The target was the ubiquitin-like domain-containing protein from Rotaria.

Target sequence: MVIVNELIQLIIRTTNNKYADFSIEISASLTVYDLKQKITLNHPNKPNPQNQHLIYLGKLLIDKNILNEIFNKVK

Starting minibinder: SSKHYKPVVLLFEEDSDDYFLIIKKNKKGEEYAIVFRVKNNELTYYDEEGEPVTLPLEEGIKKIIEILKKIEELQ

Every statement about binding rests on a predicted interface, so structures and outcomes alike were computed rather than measured.

## Candidate 1

The starting design was the template, to be replaced only by a better candidate. Changing its Lys3 to Glu, Pro7 to Ile and Val9 to Leu decreased predicted affinity. The binder's first strand slipped along the target: Lys6 took over Pro7's backbone pairing with target Ile11, and Leu9 paired with target Ile55 instead of Ile11 and Arg13.

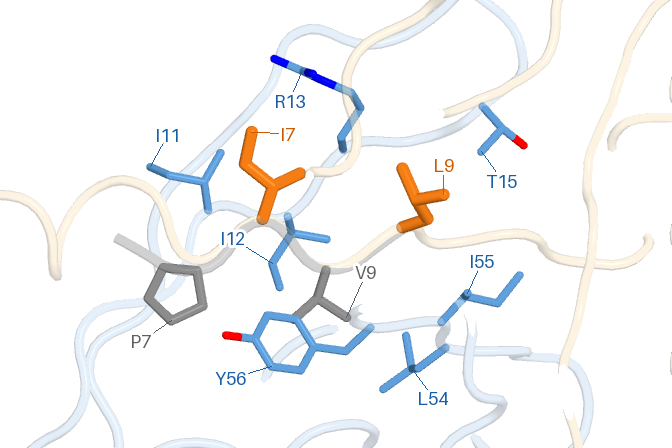
Pro7 to Ile and Val9 to Leu near target Ile11, Arg13 and Ile55, with old side chains gray, new ones orange and target residues blue. In every panel, a dashed line is a polar contact in that particular model; the discussion ignores those that don't recur across predictions.

## Candidate 2

The binder with Pro7 to Tyr, Tyr19 to His and Glu31 to Phe was predicted to underperform the template. His19 gained hydrogen bonds to target Thr15 and Asn16, but the pose shifted, and position 7 left target Leu10, Tyr56 and Phe71. Both replacements of Pro7 accompanied a slip, suggesting that its compact ring helped locate the strand.

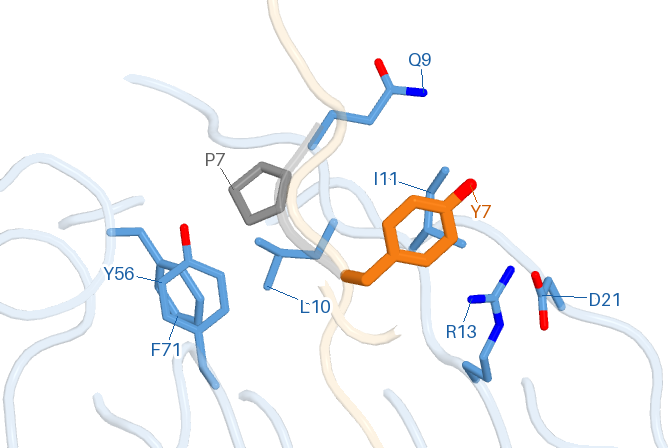
Pro7 to Tyr near target Leu10, Ile11, Tyr56 and Phe71.

## Candidate 3

Under Phe12 to Ser and Leu21 to Tyr, modelled affinity moved sharply downward. Both original side chains had rested against target His53. Neither replacement held that contact, and position 12 also lost its backbone pairing there, probably loosening this end of the strand.

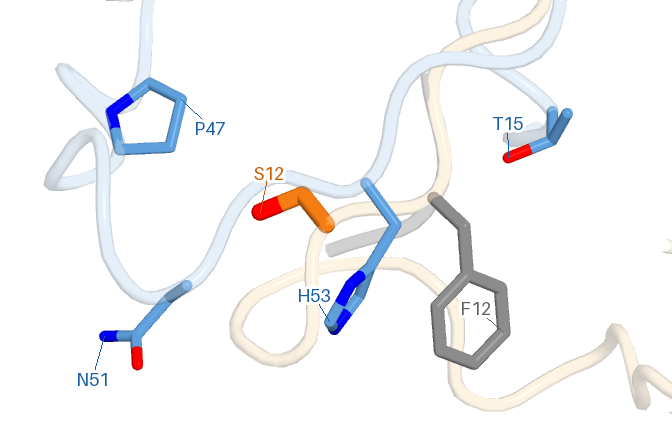
Phe12 to Ser near target Pro47, Asn51 and His53.

## Candidate 4

Predicted affinity for the variant with Phe12 to Leu, Tyr19 to Ala and Ala33 to Ile went down steeply. Ile33 reached target Leu60, but Ala19 gave up target Thr15 and Asn16, and binder Leu10 lost its packing against target Thr15 and Ile55. Either crowding by the isoleucine or removal of the aromatic rings could have contributed.

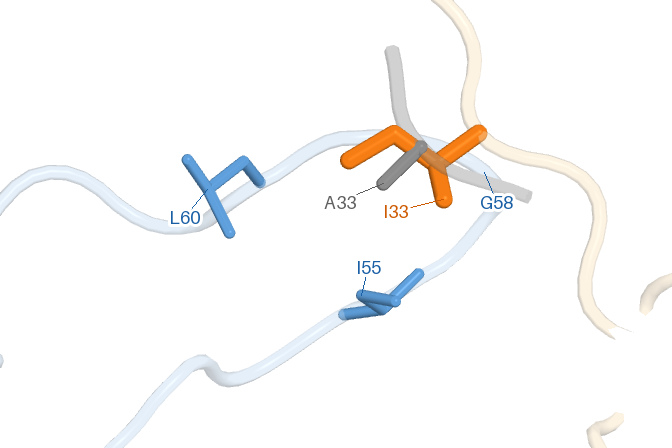
Ala33 to Ile near target Ile55, Gly58 and Leu60.

## Candidate 5

Within the binder, changing Leu11 to Arg, Glu13 to Ile and Glu31 to Trp greatly decreased computed affinity. No reliable pose emerged, so the new contacts were unknown. Leu11 had lain against target Ile12 and Leu54, hydrophobic neighbors that would probably accommodate a charge poorly.

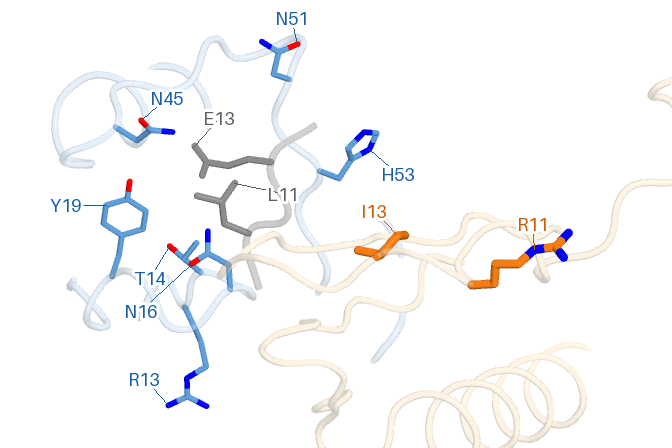
Leu11 to Arg and Glu13 to Ile, laid onto the template's pose near target Arg13, Asn45 and His53.

## Candidate 6

The binder with Glu14 to Leu and Glu30 to Trp fell short of the template in predicted affinity. Glu14 had hydrogen-bonded to target His53, and Glu30 had formed a salt bridge with target Lys59. The hydrophobic replacements reproduced neither interaction and only grazed those residues.

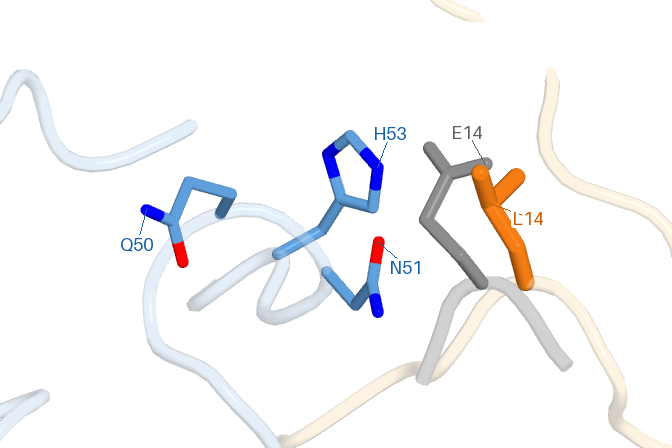
Glu14 to Leu near target Asn51 and His53.

## Candidate 7

With Val9 to Ser, Leu11 to Tyr and Leu21 to Asn, expected affinity moved far downward. Small, polar Ser9 lost valine's contacts with target Ile12, Leu54 and Phe71. In the shifted pose Tyr11 paired with target Ile55, and Asn21 lost target His53. The aliphatic residues at binder positions 9 and 11 appeared to act as anchors.

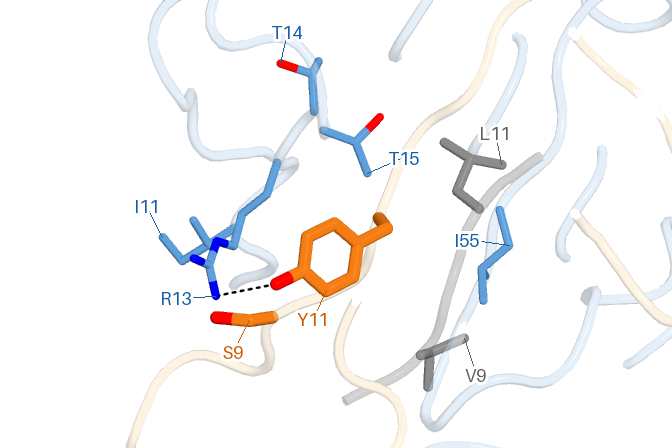
Val9 to Ser and Leu11 to Tyr near target Ile11, Arg13 and Ile55, with the old binder laid onto the new pose.

## Candidate 8

Predicted affinity for the Leu10 to Gln and Asp17 to Ser variant dropped greatly. Gln10 hydrogen-bonded to target Thr15 but lost leucine's packing against that residue and target Arg13. Binder position 17 made no lasting contact in either form, which made the loss of leucine the likelier cause.

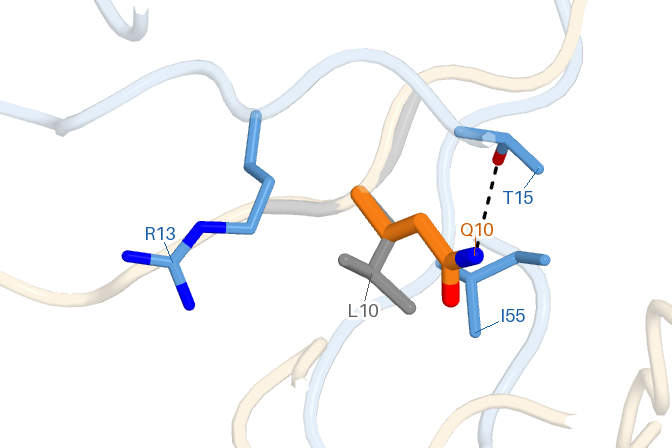
Leu10 to Gln near target Arg13, Thr15 and Ile55.

## Candidate 9

Changing Phe12 to Leu, Ile23 to Val and Glu51 to Asp decreased the binder's modelled affinity. Leu12 still touched target His53, and Asp51 kept the salt bridge to target Arg13, but Val23 scarcely reached target Leu60. These conservative substitutions each made a side chain smaller, perhaps leaving a looser fit.

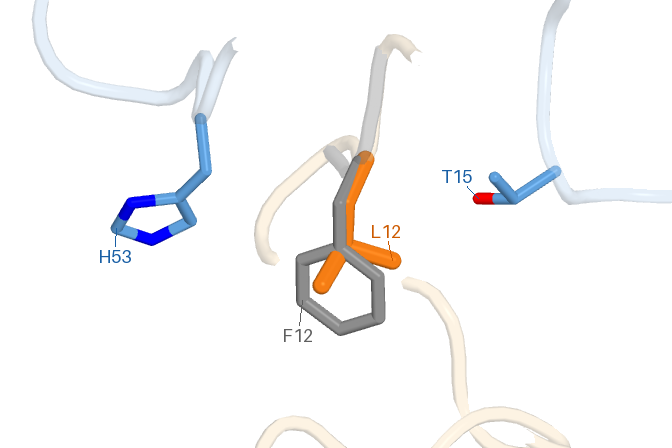
Phe12 to Leu near target Thr15 and His53.

## Candidate 10

The binder with Val8 to Trp and Glu13 to Gln was predicted to bind less well than the template. Trp8 added a contact with target Asp21 and Gln13 a hydrogen bond to target His43, while binder Leu11 lost a hydrogen bond to target Thr15. These contacts did not clearly explain the decline.

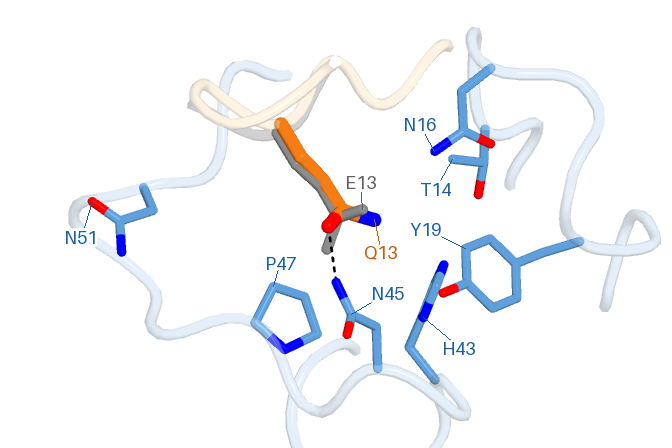
Glu13 to Gln near target His43, Asn45 and Pro47.

## Candidate 11

Under Leu11 to Gly and Glu14 to Gln, computed affinity moved downward. Glycine had no side chain to fill the space beside target Ile12, His43, Gln52 and Leu54. The strand slid until Gly11 paired with target His53, which Gln14 no longer contacted. This again suggested an anchoring role for Leu11.

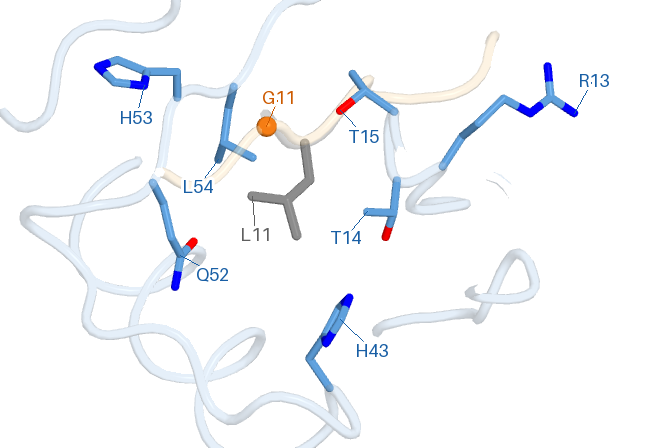
Leu11 to Gly near target His43, Gln52, His53 and Leu54.

## Candidate 12

Predicted affinity went down sharply for the variant with Leu10 to Arg, Tyr19 to Ile and Glu31 to Gln. Like glutamine before it, Arg10 kept target Ile55 but lost the packing against target Arg13 and Thr15, and the two arginines may also have repelled each other. Ile19 lost target Thr15 and Asn16, further uncovering the same patch.

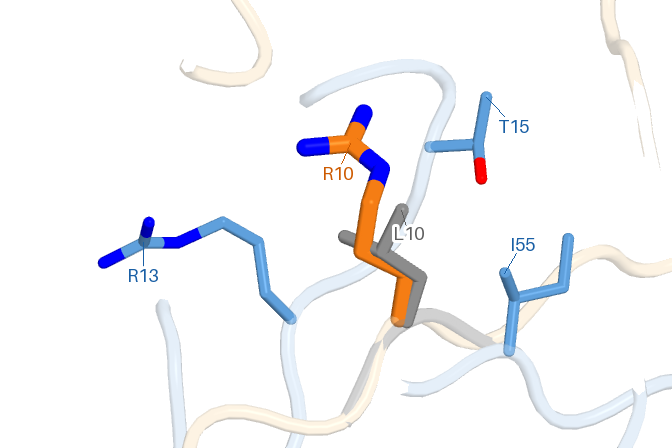
Leu10 to Arg near target Arg13, Thr15 and Ile55.

## Candidate 13

The substitutions Val9 to Trp, Asp15 to Tyr and Glu48 to Val greatly decreased expected affinity. Although Tyr15 gained a hydrogen bond to target Asn16, the pose shifted, and Trp9 left target Ile12, Leu54 and Phe71 to pair with target Ile55. The indole was probably too large for valine's site.

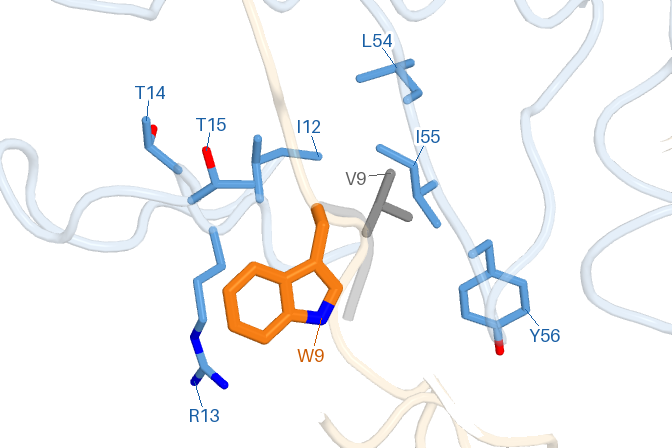
Val9 to Trp near target Ile12, Leu54 and Ile55.

## Candidate 14

The binder with Tyr46 to Asn, Glu48 to Phe and Pro52 to Asp was predicted to underperform the template by a wide margin. Asn46 lost tyrosine's contacts with target Arg13 and Thr15, and binder Glu51 lost its salt bridge to that arginine. New packing by Phe48 against target Leu57 and Gly58 evidently did not compensate.

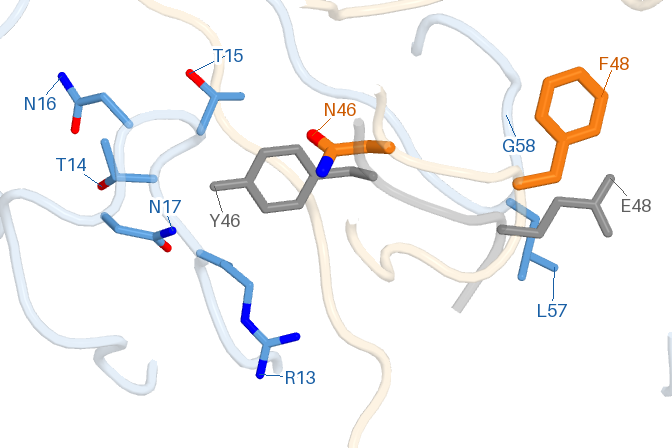
Tyr46 to Asn and Glu48 to Phe near target Arg13, Thr15, Leu57 and Gly58.

## Candidate 15

With Ser1 to Ala and Val9 to Leu, modelled affinity moved downward. Binder position 1 stayed clear of the interface. This time Leu9 kept its backbone pairing and additionally reached target Leu10, Tyr56 and Leu61, while binder Leu11 lost target His43. Crowding was possible, but the contacts gave no clear explanation.

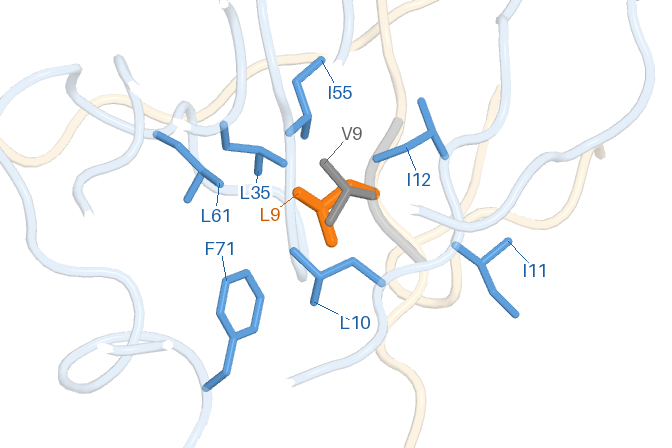
Val9 to Leu near target Leu10, Ile12, Leu61 and Phe71.

## Candidate 16

Predicted affinity for the variant with Phe12 to Val, Glu14 to His and Tyr32 to Asn went down. Val12 and His14 kept their backbone hydrogen bonds but lost the side-chain contacts with target His53, and Asn32 only brushed target Gly58 and Lys59. Backbone pairing seemed to need support from the side chains.

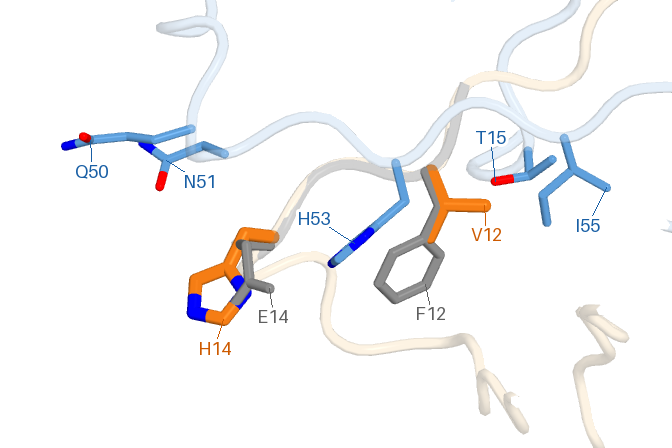
Phe12 to Val and Glu14 to His near target Asn51 and His53.

## Candidate 17

Changing Val8 to Met, Phe12 to Thr and Pro52 to Gln did not appreciably alter computed affinity, and the starting design remained the template. In a shifted pose, Met8 took over Val9's backbone pairing and settled among target Leu10, Ile12, Leu35, Tyr56, Leu61 and Phe71. Burying this flexible side chain may have offset the move of position 12 from target His53 to Pro47.

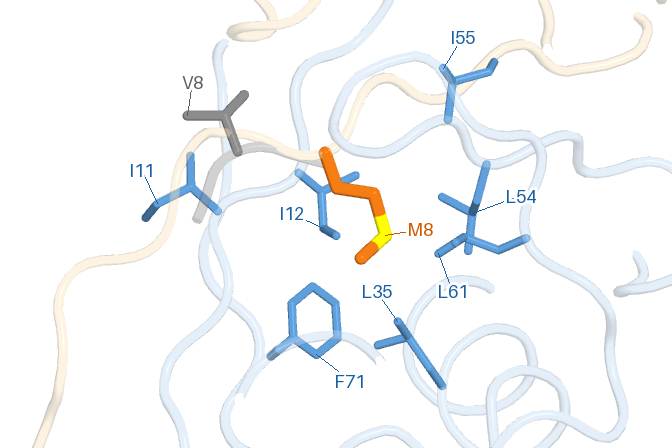
Val8 to Met near target Ile12, Leu35, Leu61 and Phe71.

## Candidate 18

The binder with Tyr5 to Glu and Phe12 to Tyr was predicted to outbind the template, and replaced it. Binder position 5 had no persistent target contact before or after. Tyr12 preserved the backbone pairing and packing with target His53, consistent with an aromatic ring suiting that histidine. The unchanged contacts did not explain the gain, and neither substitution could be credited alone.

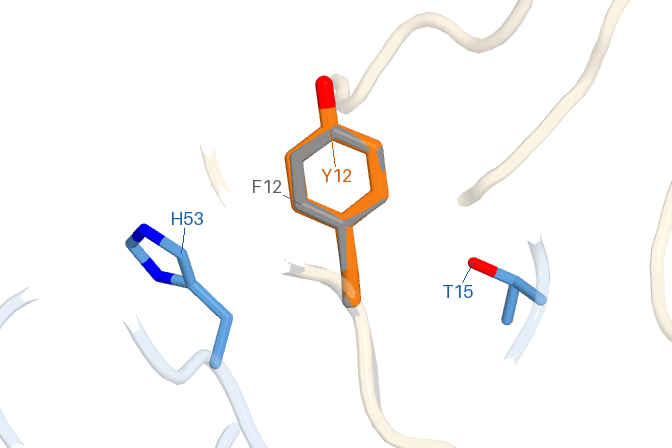
Phe12 to Tyr near target Thr15 and His53.

## Candidate 19

Under Ser16 to Asp, Glu31 to Pro and Glu48 to Lys, predicted affinity moved upward from the new template, and these substitutions were kept. Asp16 hydrogen-bonded to target Asn16, which serine had hardly reached. Pro31 retained backbone pairing with target Leu60 and added a contact with target Ile62, a suitable neighbor for its nonpolar ring. Lys48 lay against target Leu57 as glutamate had. Together, the changes apparently outweighed the lost salt bridge between binder Glu30 and target Lys59.

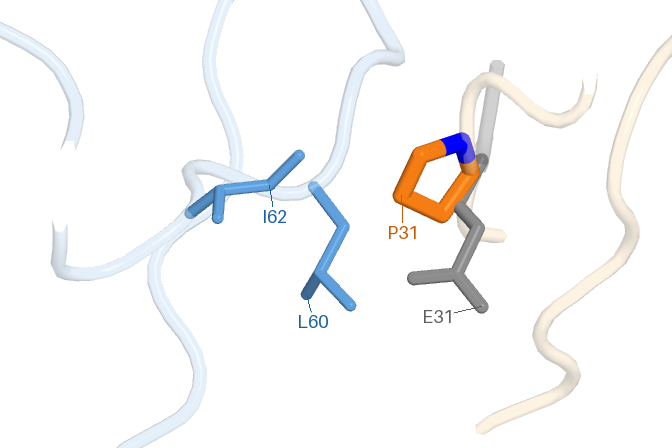
Glu31 to Pro near target Leu60 and Ile62.

## What the predictions favored

Candidate 19 was the best design overall, carrying Tyr5 to Glu, Phe12 to Tyr, Ser16 to Asp, Glu31 to Pro and Glu48 to Lys. Its interface was modelled with confidence, and its predicted affinity exceeded that of the start.

Final sequence: SSKHEKPVVLLYEEDDDDYFLIIKKNKKGEPYAIVFRVKNNELTYYDKEGEPVTLPLEEGIKKIIEILKKIEELQ

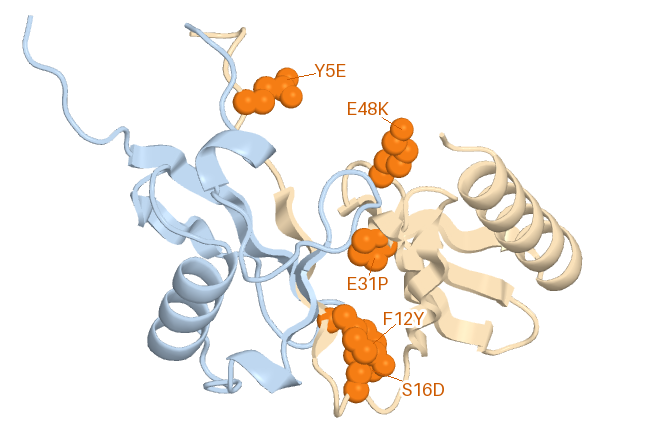
The final complex, with the target pale blue, the binder pale orange and side chains that differ from the start as orange spheres.

The predictions favored a binder strand that paired with the target backbone from Ile11 to Thr15 on one side and from Asn51 to Ile55 on the other. Compact nonpolar residues, Pro7, Val9 and Leu11, appeared to hold that strand in register. An aromatic residue at binder position 12, supported by aliphatic Leu21 and hydrogen-bonding Glu14, suited target His53. The target's Arg13, Thr15 and Asn16 were best covered by the binder's hydrophobic Leu10, aromatic Tyr19 and Tyr46, and acidic Asp16 and Glu51. Nonpolar binder residues Ile23, Pro31 and Ala33 fitted the patch formed by target Ile55, Leu60 and Ile62.

The predictions disfavored designs with larger or polar residues at binder position 9, polar or charged residues at 10, glycine, arginine or tyrosine at 11, or no aromatic ring at 19 or 46. Removing the ring at 12 was tolerated only in the shifted pose with Met8, and extra contacts alone did not ensure improvement. Because the substitutions came in groups, each of these preferences remained an inference.